# A nanobody against ribosomal protein uS7

The target is small ribosomal subunit protein uS7 from Aliivibrio fischeri.

Target sequence: MPRRRVIGQRKILPDPKFKSELLAKFVNIVMVDGKKSTAEKIVYGALDLMAEKSGKDHLAVFEEALENVRPAVEVKSRRVGGSTYQVPVEVRPVRRNALAMRWMVEAARKRGEKSMAQRLANEMLDASENKGTAVKKREDVHRMADANKAFAHYRW

Starting nanobody, numbered sequentially along the chain: EVQVVESGGGLVQPGGSLRLSCAASGFASSSIVQGMGWYRQAPGNQHERVAIISREGRATYPDSVKGRFTISRDNAKNTGYLQMNSLKSEDTAVYYCATRIVDSRGNSKVYWGQGTQVTVSS

Co-folded model of the target and the binder:
Amino acid sequence: MPRRRVIGQRKILPDPKFKSELLAKFVNIVMVDGKKSTAEKIVYGALDLMAEKSGKDHLAVFEEALENVRPAVEVKSRRVGGSTYQVPVEVRPVRRNALAMRWMVEAARKRGEKSMAQRLANEMLDASENKGTAVKKREDVHRMADANKAFAHYRW
Amino acid sequence: EVQVVESGGGLVQPGGSLRLSCAASGFASSSIVQGMGWYRQAPGNQHERVAIISREGRATYPDSVKGRFTISRDNAKNTGYLQMNSLKSEDTAVYYCATRIVDSRGNSKVYWGQGTQVTVSS
Repeated sequence: MPRRRVIGQRKILPDPKFKSELLAKFVNIVMVDGKKSTAEKIVYGALDLMAEKSGKDHLAVFEEALENVRPAVEVKSRRVGGSTYQVPVEVRPVRRNALAMRWMVEAARKRGEKSMAQRLANEMLDASENKGTAVKKREDVHRMADANKAFAHYRW
Repeated sequence: EVQVVESGGGLVQPGGSLRLSCAASGFASSSIVQGMGWYRQAPGNQHERVAIISREGRATYPDSVKGRFTISRDNAKNTGYLQMNSLKSEDTAVYYCATRIVDSRGNSKVYWGQGTQVTVSS
């Protein structure tokens, strides 16, 4: 790409409806084939469903869900002297948000509800209660990292 | 392919005892099972390491279970055990076994079992 290219993804403006930068990033993660208006309809529809079902503010469930899915650590493979090791690493803040959003969308897509808005709404409601597939993914990643840390520390 | 399988979970009264087993298999005979350990996780809580043991039998425990839980292993069977005594309601969780396996080239990886439920209730 030419270096003069407009960097659309670096312009993370707050979403137009709720003025949330975090929600704007989530819309980008949901987006398929550049169809931002479709992704917005899905996300805003999910927020409406969550507010209806929970009785909470539109963003409250979303923010609680992300907090419960955000990883602090993960494992990376590293090569030393021709051998590979699994190494626990702290996840940078920007990546924590991206991973949580990605896991949320992936979990939602595997659900059986009829629409993507319903799938996202139900996954995020579950995650806000520390349940569901996205939270399970975060827990699995954390267990893998902790085991690697413990065994490396004790040289076991 | 490598498998790690826990067994021995169940329902037990407070003050009771339970013995968990962890069998590792599906790797070449030249590979070595090094560290083995037990982790637990209750719904809504973060996981907790409850015991680890070296190939030579050296073990460590957090204060929450020290004196009540004992990890051991049988290297000939590639099997680890967790003896849990004086169980409390707070010990209710899914218990996971973690095993570090090192191949003949020095490559290492940690493998996990699927978990076994332990419930301590009246």

All structures and binding changes described here are computed predictions, not measurements.

## The CDRs facing the target's aromatic residues

Round 1 tests R100S in CDR3, and predicted affinity for the target is reduced. In the parent, here the starting nanobody, Arg100 lies against the target's Phe151 and Trp156 and hydrogen-bonds to the Trp156 backbone. The variant has no reliably predicted binding position, but serine is probably too short to cover the aromatic surface that arginine's long side chain reaches.

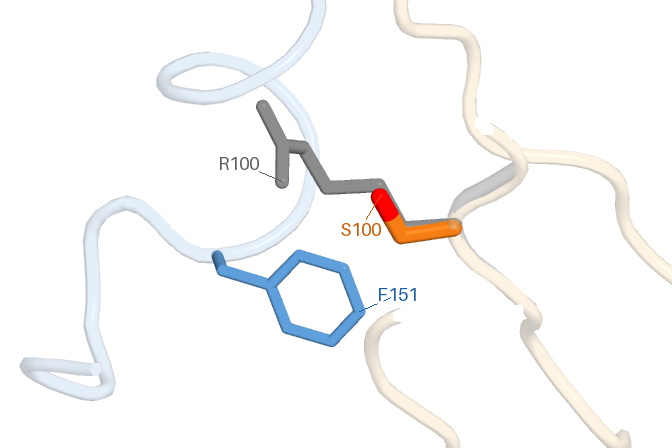
R100S beside target Phe151, with the parent laid onto the new pose, the old side chain in gray, the new one in orange and the target residue in blue. Throughout, dashed lines are the polar contacts of just the one model drawn; only those that persist from model to model count as bonds in the text.

In round 2, T99F makes modelled binding weaker. The parent's Thr99, in CDR3, only grazes target Phe151. A phenylalanine might seem a natural partner for that ring, but the resulting complex is uncertain, and so slight an original contact does not explain the loss.

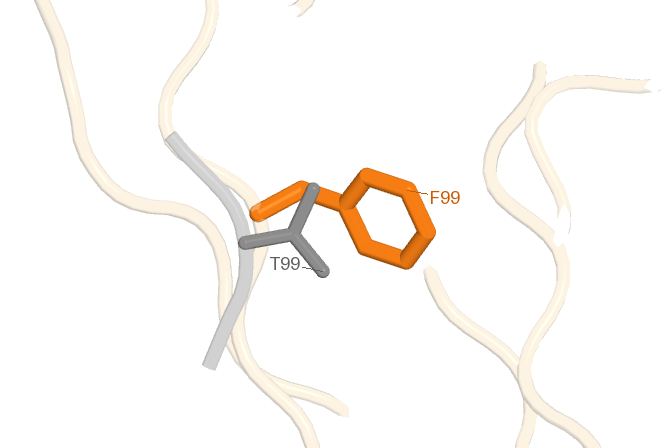
T99F in close-up, with no target residue near enough to be drawn.

The S54N variant of round 3 is predicted to bind the target about as well as the parent. Like serine, Asn54 in CDR2 rests against target Trp156, and it adds a hydrogen bond to the backbone of target Tyr154. Elsewhere, binder Glu56 gains a salt bridge to target Arg155, while binder Tyr39 and Gln41 lose hydrogen bonds to target Asp146 and Glu139, respectively. These and other shifts appear to cancel, and Ser54 stays.

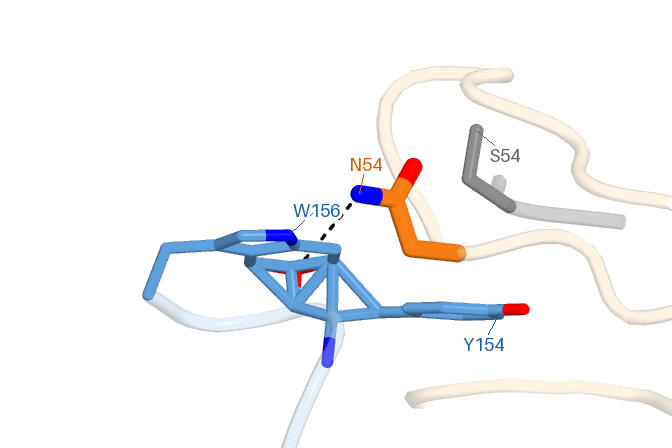
S54N with target Tyr154 and Trp156.

Round 4 brings I52W, after which computed affinity is lower. Ile52 of CDR2 touches three target rings at once: Phe151, Tyr154 and Trp156. The tryptophan variant cannot be placed with confidence, and a plausible reading is that its indole is too large for a space that isoleucine already fills.

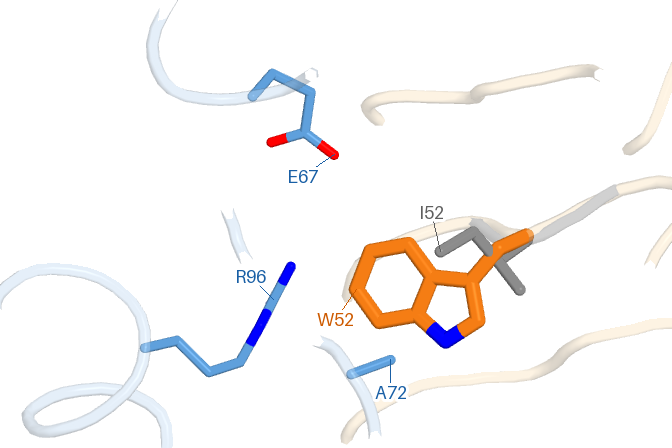
I52W with target Glu67, Ala72 and Arg96, the parent superimposed on the new pose.

## CDR3 along the target strand

In round 5, V110F makes predicted binding weaker. The parent's Val110 does two jobs, hydrogen-bonding through its backbone to Gln86 in a target strand and setting its side chain against Phe151 in a target helix. The new contacts are uncertain, but a bulky ring may be unable to fit where these two elements meet.

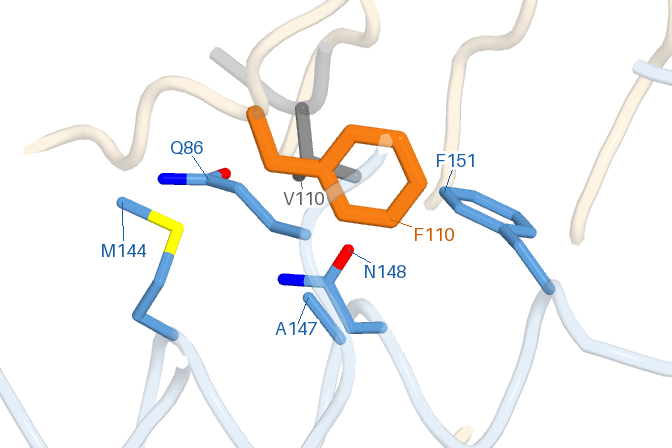
V110F among target Gln86, Met144, Ala147, Asn148 and Phe151.

The N107H variant of round 6 is expected to bind the target worse. Binder Asn107 hydrogen-bonds to the backbone of target Thr84, and no dependable arrangement emerges with histidine. Its ring has a different shape and bonding geometry from an amide, though the contacts do not establish the cause.

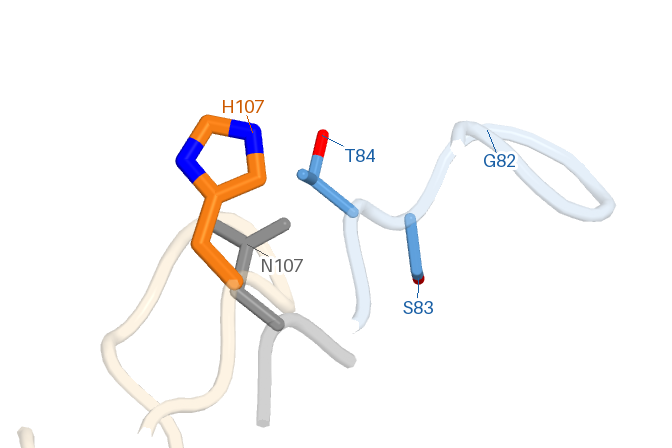
N107H beside target Gly82, Ser83 and Thr84.

Round 7 combines R58N, S108D and K109P, and modelled affinity falls. In the parent, Arg58 brushes target Trp156, Ser108 shares a backbone-to-backbone hydrogen bond with target Thr84, and Lys109 leans on target Gln86. The variant's placement is unresolved. Proline restricts the backbone and aspartate adds a charge, so either could disturb the pairing with the strand, but the loss cannot be assigned to any one of the three mutations.

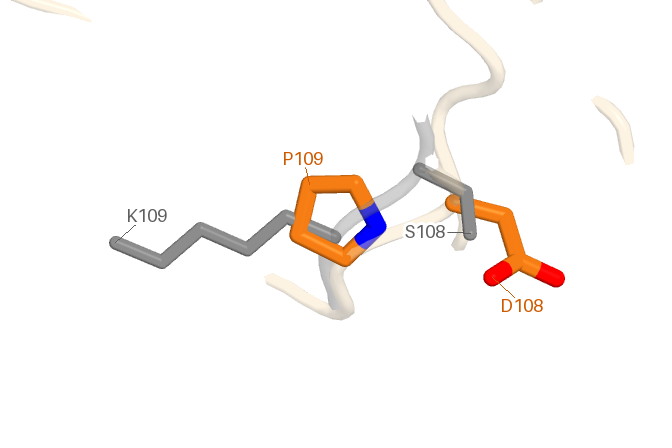
S108D and K109P, with the parent laid onto the new pose and no target residue within drawing distance.

In round 8, K109D makes little difference to predicted binding. Whether aspartate keeps the lysine's contact with target Gln86 is unclear, because the modelled complex is unreliable. Tolerance of a charge reversal tentatively suggests that the positive charge matters little here. The parent is retained.

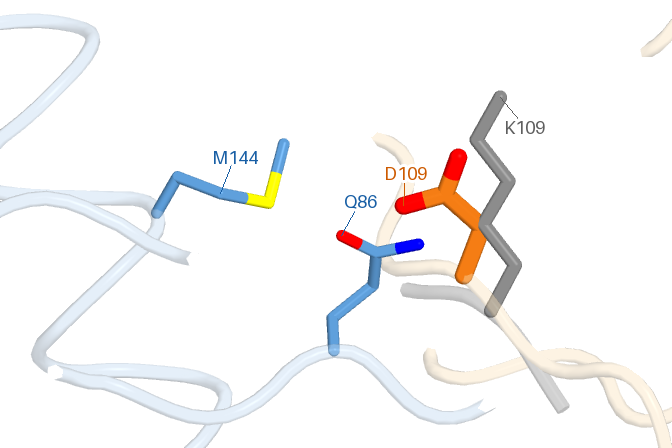
K109D with target Gln86 and Met144.

## Around target Phe151 and Trp156

The G35F variant of round 9 binds the target worse in the prediction. Gly35 in CDR1 makes only marginal contact with target Phe151 and Trp156, and the phenylalanine variant yields no trustworthy complex. There may be no room for a ring, or the binder may need glycine's backbone freedom at this point.

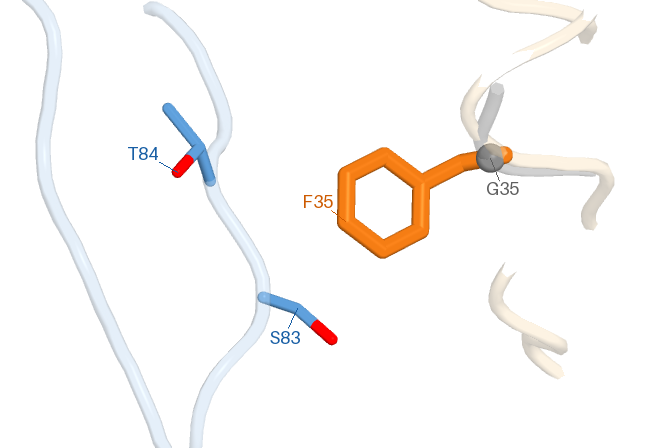
G35F with target Ser83 and Thr84, the parent superimposed on the new pose.

Round 10 tests V110L, and computed affinity is reduced. Leucine is hydrophobic like valine, but it is longer and branches farther from the backbone. It is uncertain what becomes of the contacts with target Gln86 and Phe151. Together with V110F, the result suggests that this site needs a compact shape as well as a nonpolar surface.

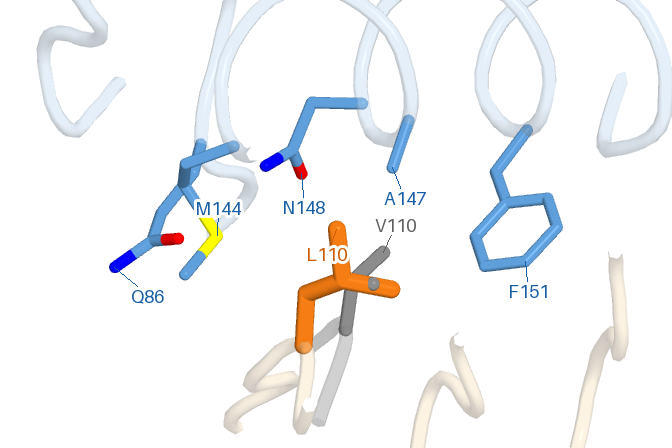
V110L among target Gln86, Met144, Ala147, Asn148 and Phe151.

In round 11, S54V makes modelled binding weaker. The parent's Ser54 sits against target Trp156, while valine's position cannot be established. Since asparagine is tolerated here, the site may prefer a polar side chain or accommodate poorly one that branches next to the backbone. The starting nanobody is still the parent.

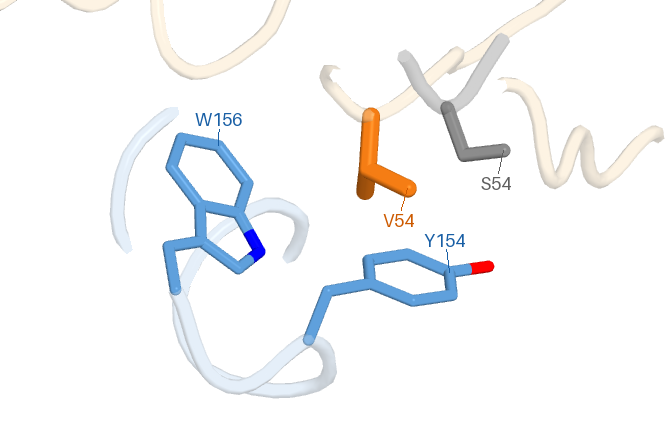
S54V with target Tyr154 and Trp156.

The round 12 variant, carrying Q34D, T60N and R100L, is predicted to bind the target far better. In CDR1, Gln34 scarcely reaches target Trp156, whereas Asp34 forms a salt bridge with target Arg155. In CDR2, Asn60 keeps threonine's contact with target Tyr154 and adds a hydrogen bond to it. In CDR3, Leu100 gives up arginine's contacts with target Trp156 but stays against Phe151. The framework adjusts too: binder Gln41 loses its hydrogen bonds to target Glu139 and Arg143, while binder Gln46 and His47 engage the former and Tyr39 meets the latter.

Adding an aspartate and removing an arginine may suit the neighborhood of the positively charged target Arg155. Leucine also offers Phe151 a hydrophobic surface that the serine of round 1 lacks. No variant separates the three mutations, so they share the credit, and all pass into the new parent.

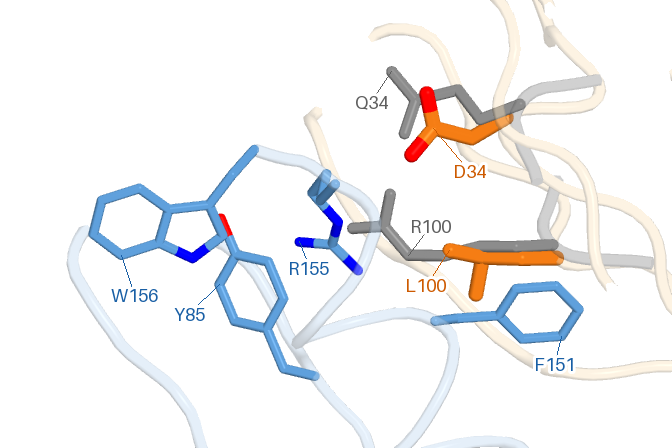
R100L and Q34D with target Tyr85, Phe151, Arg155 and Trp156.

## The CDR3 loop and the CDR1 contacts

Round 13 introduces S108V, and predicted affinity drops sharply. Binder Ser108 pairs with target Thr84 through backbone atoms, which valine also has, yet the variant finds no convincing position on the target. The side chain may therefore matter indirectly, with a small, neutral serine allowing the loop shape that the pairing requires.

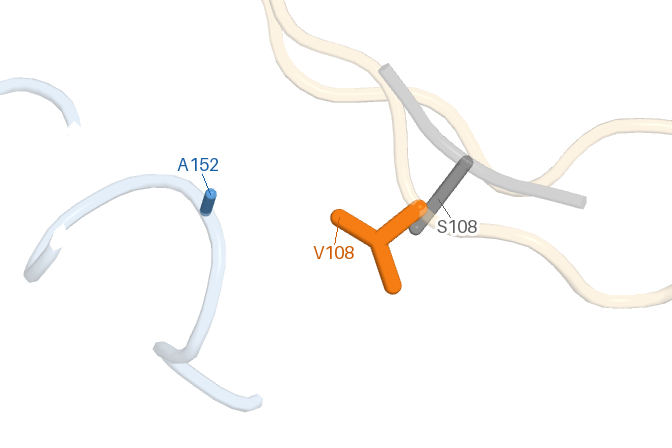
S108V with target Ala152, the parent laid onto the new pose.

In round 14, N107S makes computed binding slightly stronger. Serine preserves asparagine's hydrogen bond to the backbone of target Thr84 and also fits closely against that residue, perhaps because the shorter side chain lets the loop approach. Elsewhere, binder Arg58 gains a hydrogen bond to the backbone of target Trp156. The mutation is carried forward.

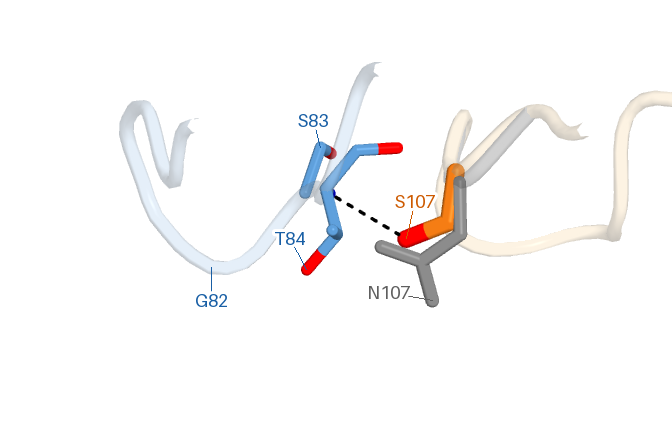
N107S beside target Gly82, Ser83 and Thr84.

The G37A variant of round 15 is expected to bind the target slightly better. Gly37 in CDR1 hardly meets target Phe151, whereas alanine makes a definite contact with it. The added methyl group probably fills a small gap beside the ring, and the gain comes despite the loss of binder Arg58's hydrogen bond to target Trp156. Ala37 joins the parent.

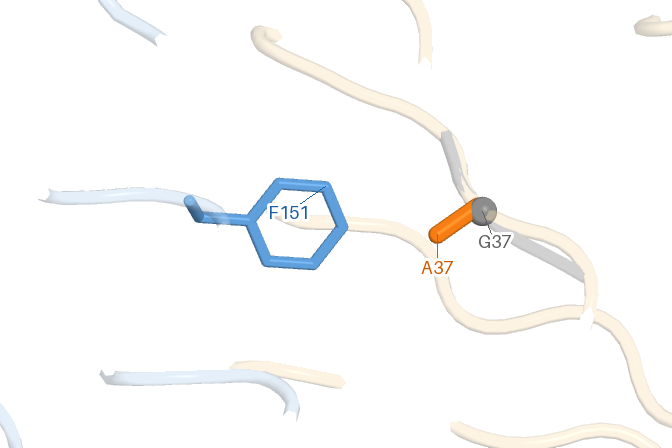
G37A with target Phe151.

Round 16 combines D34E, S107F and K109D, and modelled affinity is slightly reduced. In the current parent, Asp34 has only a faint contact with target Arg155, and the longer Glu34 restores the salt bridge. Asp109 sits more fully against target Gln86 than lysine now does. Phe107 stays against target Thr84 but cannot make serine's hydrogen bond.

Binder Gly106 and Ser108 gain hydrogen bonds to target Thr84, while binder Arg105 loses its bond to target Ser83. Packing is also lost between binder Ala98 and target Phe151, and between binder Tyr39 and target Arg143. The losses seem to outweigh the gains narrowly, although no single mutation can be blamed. None is kept.

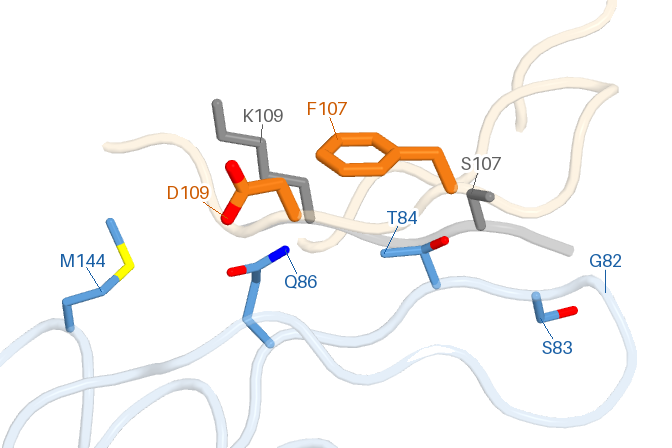
S107F and K109D with target Gly82, Ser83, Thr84, Gln86 and Met144.

In round 17, K109H leaves predicted binding essentially unchanged. Where lysine only skims target Gln86, histidine lies against it and forms a hydrogen bond. A few contacts appear elsewhere, but binder Asn60 loses its hydrogen bond to target Tyr154. As with K109D, the side chain at this position seems to count for little, and Lys109 remains.

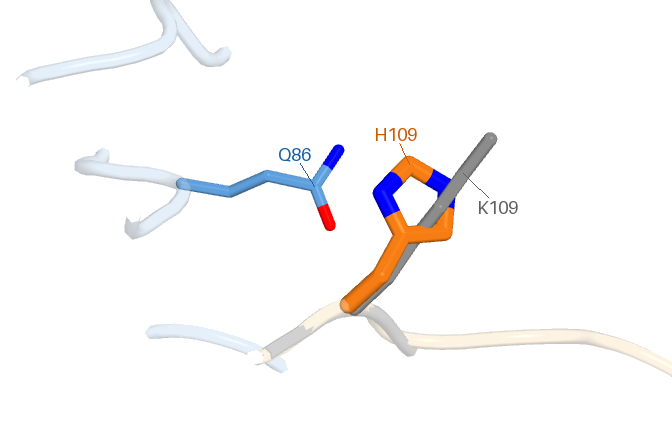
K109H with target Gln86.

Round 18 tests S108D alone, and computed affinity is greatly reduced. The parent's backbone pairing between Ser108 and target Thr84 gives way to a complex too uncertain to interpret. Both a nonpolar and a charged replacement are thus costly, which supports the inference that serine helps shape the loop. The mutation may also contribute to the result of round 7, although the parent there is different.

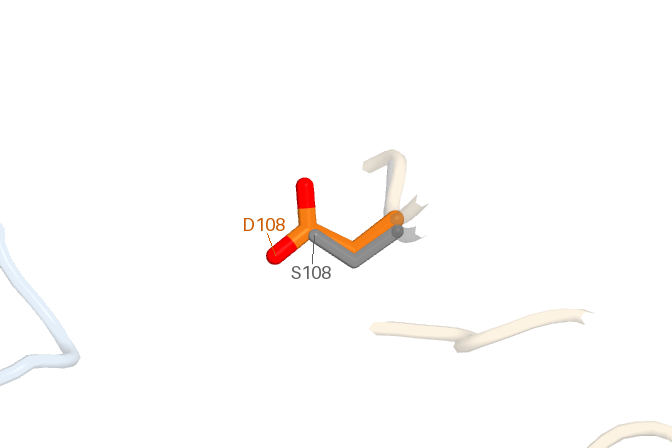
S108D, with the parent superimposed on the new pose and no target residue near enough to be shown.

The S107L variant of round 19 is predicted to bind the target about as well as the parent. Leucine keeps the contact with target Thr84 without serine's hydrogen bond. Binder Gly106 gains a backbone pairing with that threonine and binder Val110 reaches target Ala147, while the backbone bonds from binder Arg105 and Val110 to target Ser83 and Gln86 disappear. The loop apparently exchanges one set of contacts for a comparable one, so size alone is unlikely to explain the earlier result with histidine. Ser107 stays.

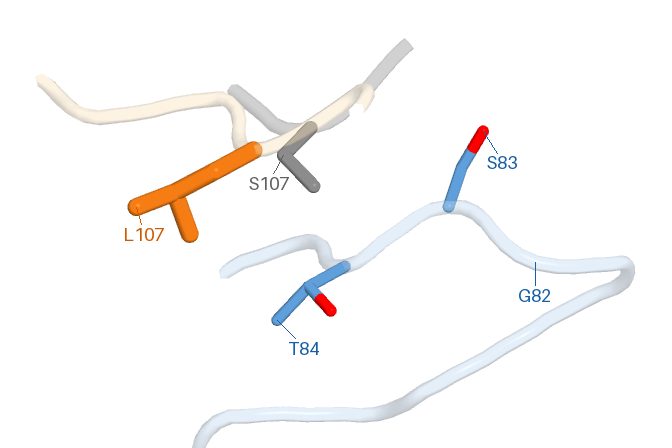
S107L beside target Gly82, Ser83 and Thr84.

## The interface as a whole

The best design is the parent established in round 15, carrying Q34D, G37A, T60N, R100L and N107S. It is predicted to bind far better than the starting nanobody, and its interface is modelled with moderate confidence.

Final sequence: EVQVVESGGGLVQPGGSLRLSCAASGFASSSIVDGMAWYRQAPGNQHERVAIISREGRANYPDSVKGRFTISRDNAKNTGYLQMNSLKSEDTAVYYCATLIVDSRGSSKVYWGQGTQVTVSS

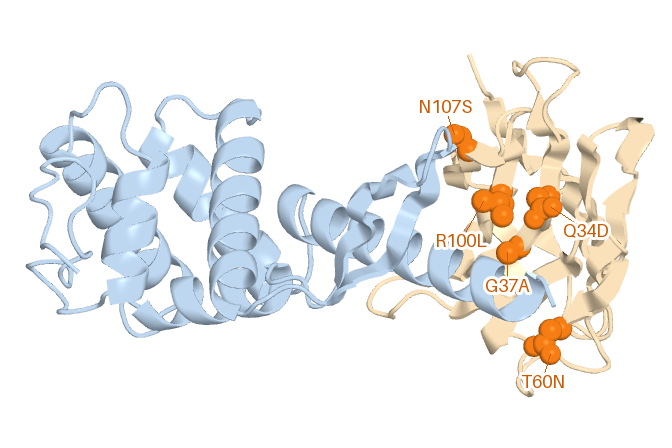
The whole final complex, with the target in pale blue, the binder in pale orange and the side chains that differ from the start as orange spheres.

The predictions favor a binder that surrounds target Phe151 with small and medium aliphatic side chains, here Ala37, Ile52, Ala98, Leu100 and Val110. One added methyl group at binder position 37 helps slightly. Aromatic replacements at 35, 52, 99 and 110 are all disfavored, as are leucine at 110 and serine at 100.

Near target Tyr154 and Arg155, they favor polar partners. The largest predicted gain comes from an acidic Asp34 and a hydrogen-bonding Asn60 together with the nonpolar Leu100, although the Asp34 salt bridge does not persist in the final model. Binder position 54 accepts serine or asparagine more readily than valine.

Along target residues Gly82 to Gln86, the modelled grip relies largely on backbone hydrogen bonds involving binder Arg105, Ser107, Ser108 and Val110. The predictions strongly favor keeping Ser108 and avoiding valine or aspartate there. At 107, serine has a slight edge over asparagine, leucine does about as well as serine, and histidine is disfavored. Position 109 tolerates lysine, aspartate or histidine.

The binder's framework covers the target helix, with Tyr39 and Arg49 bonding to target Asp146, and His47 and Trp112 lying against target Arg143 and its neighbors. These framework positions are never mutated, so their preferences remain untested. With that support in place, the predictions favor a close aliphatic fit around target Phe151, free of added rings, with polar groups at its rim and an undisturbed pairing between CDR3 and the target strand.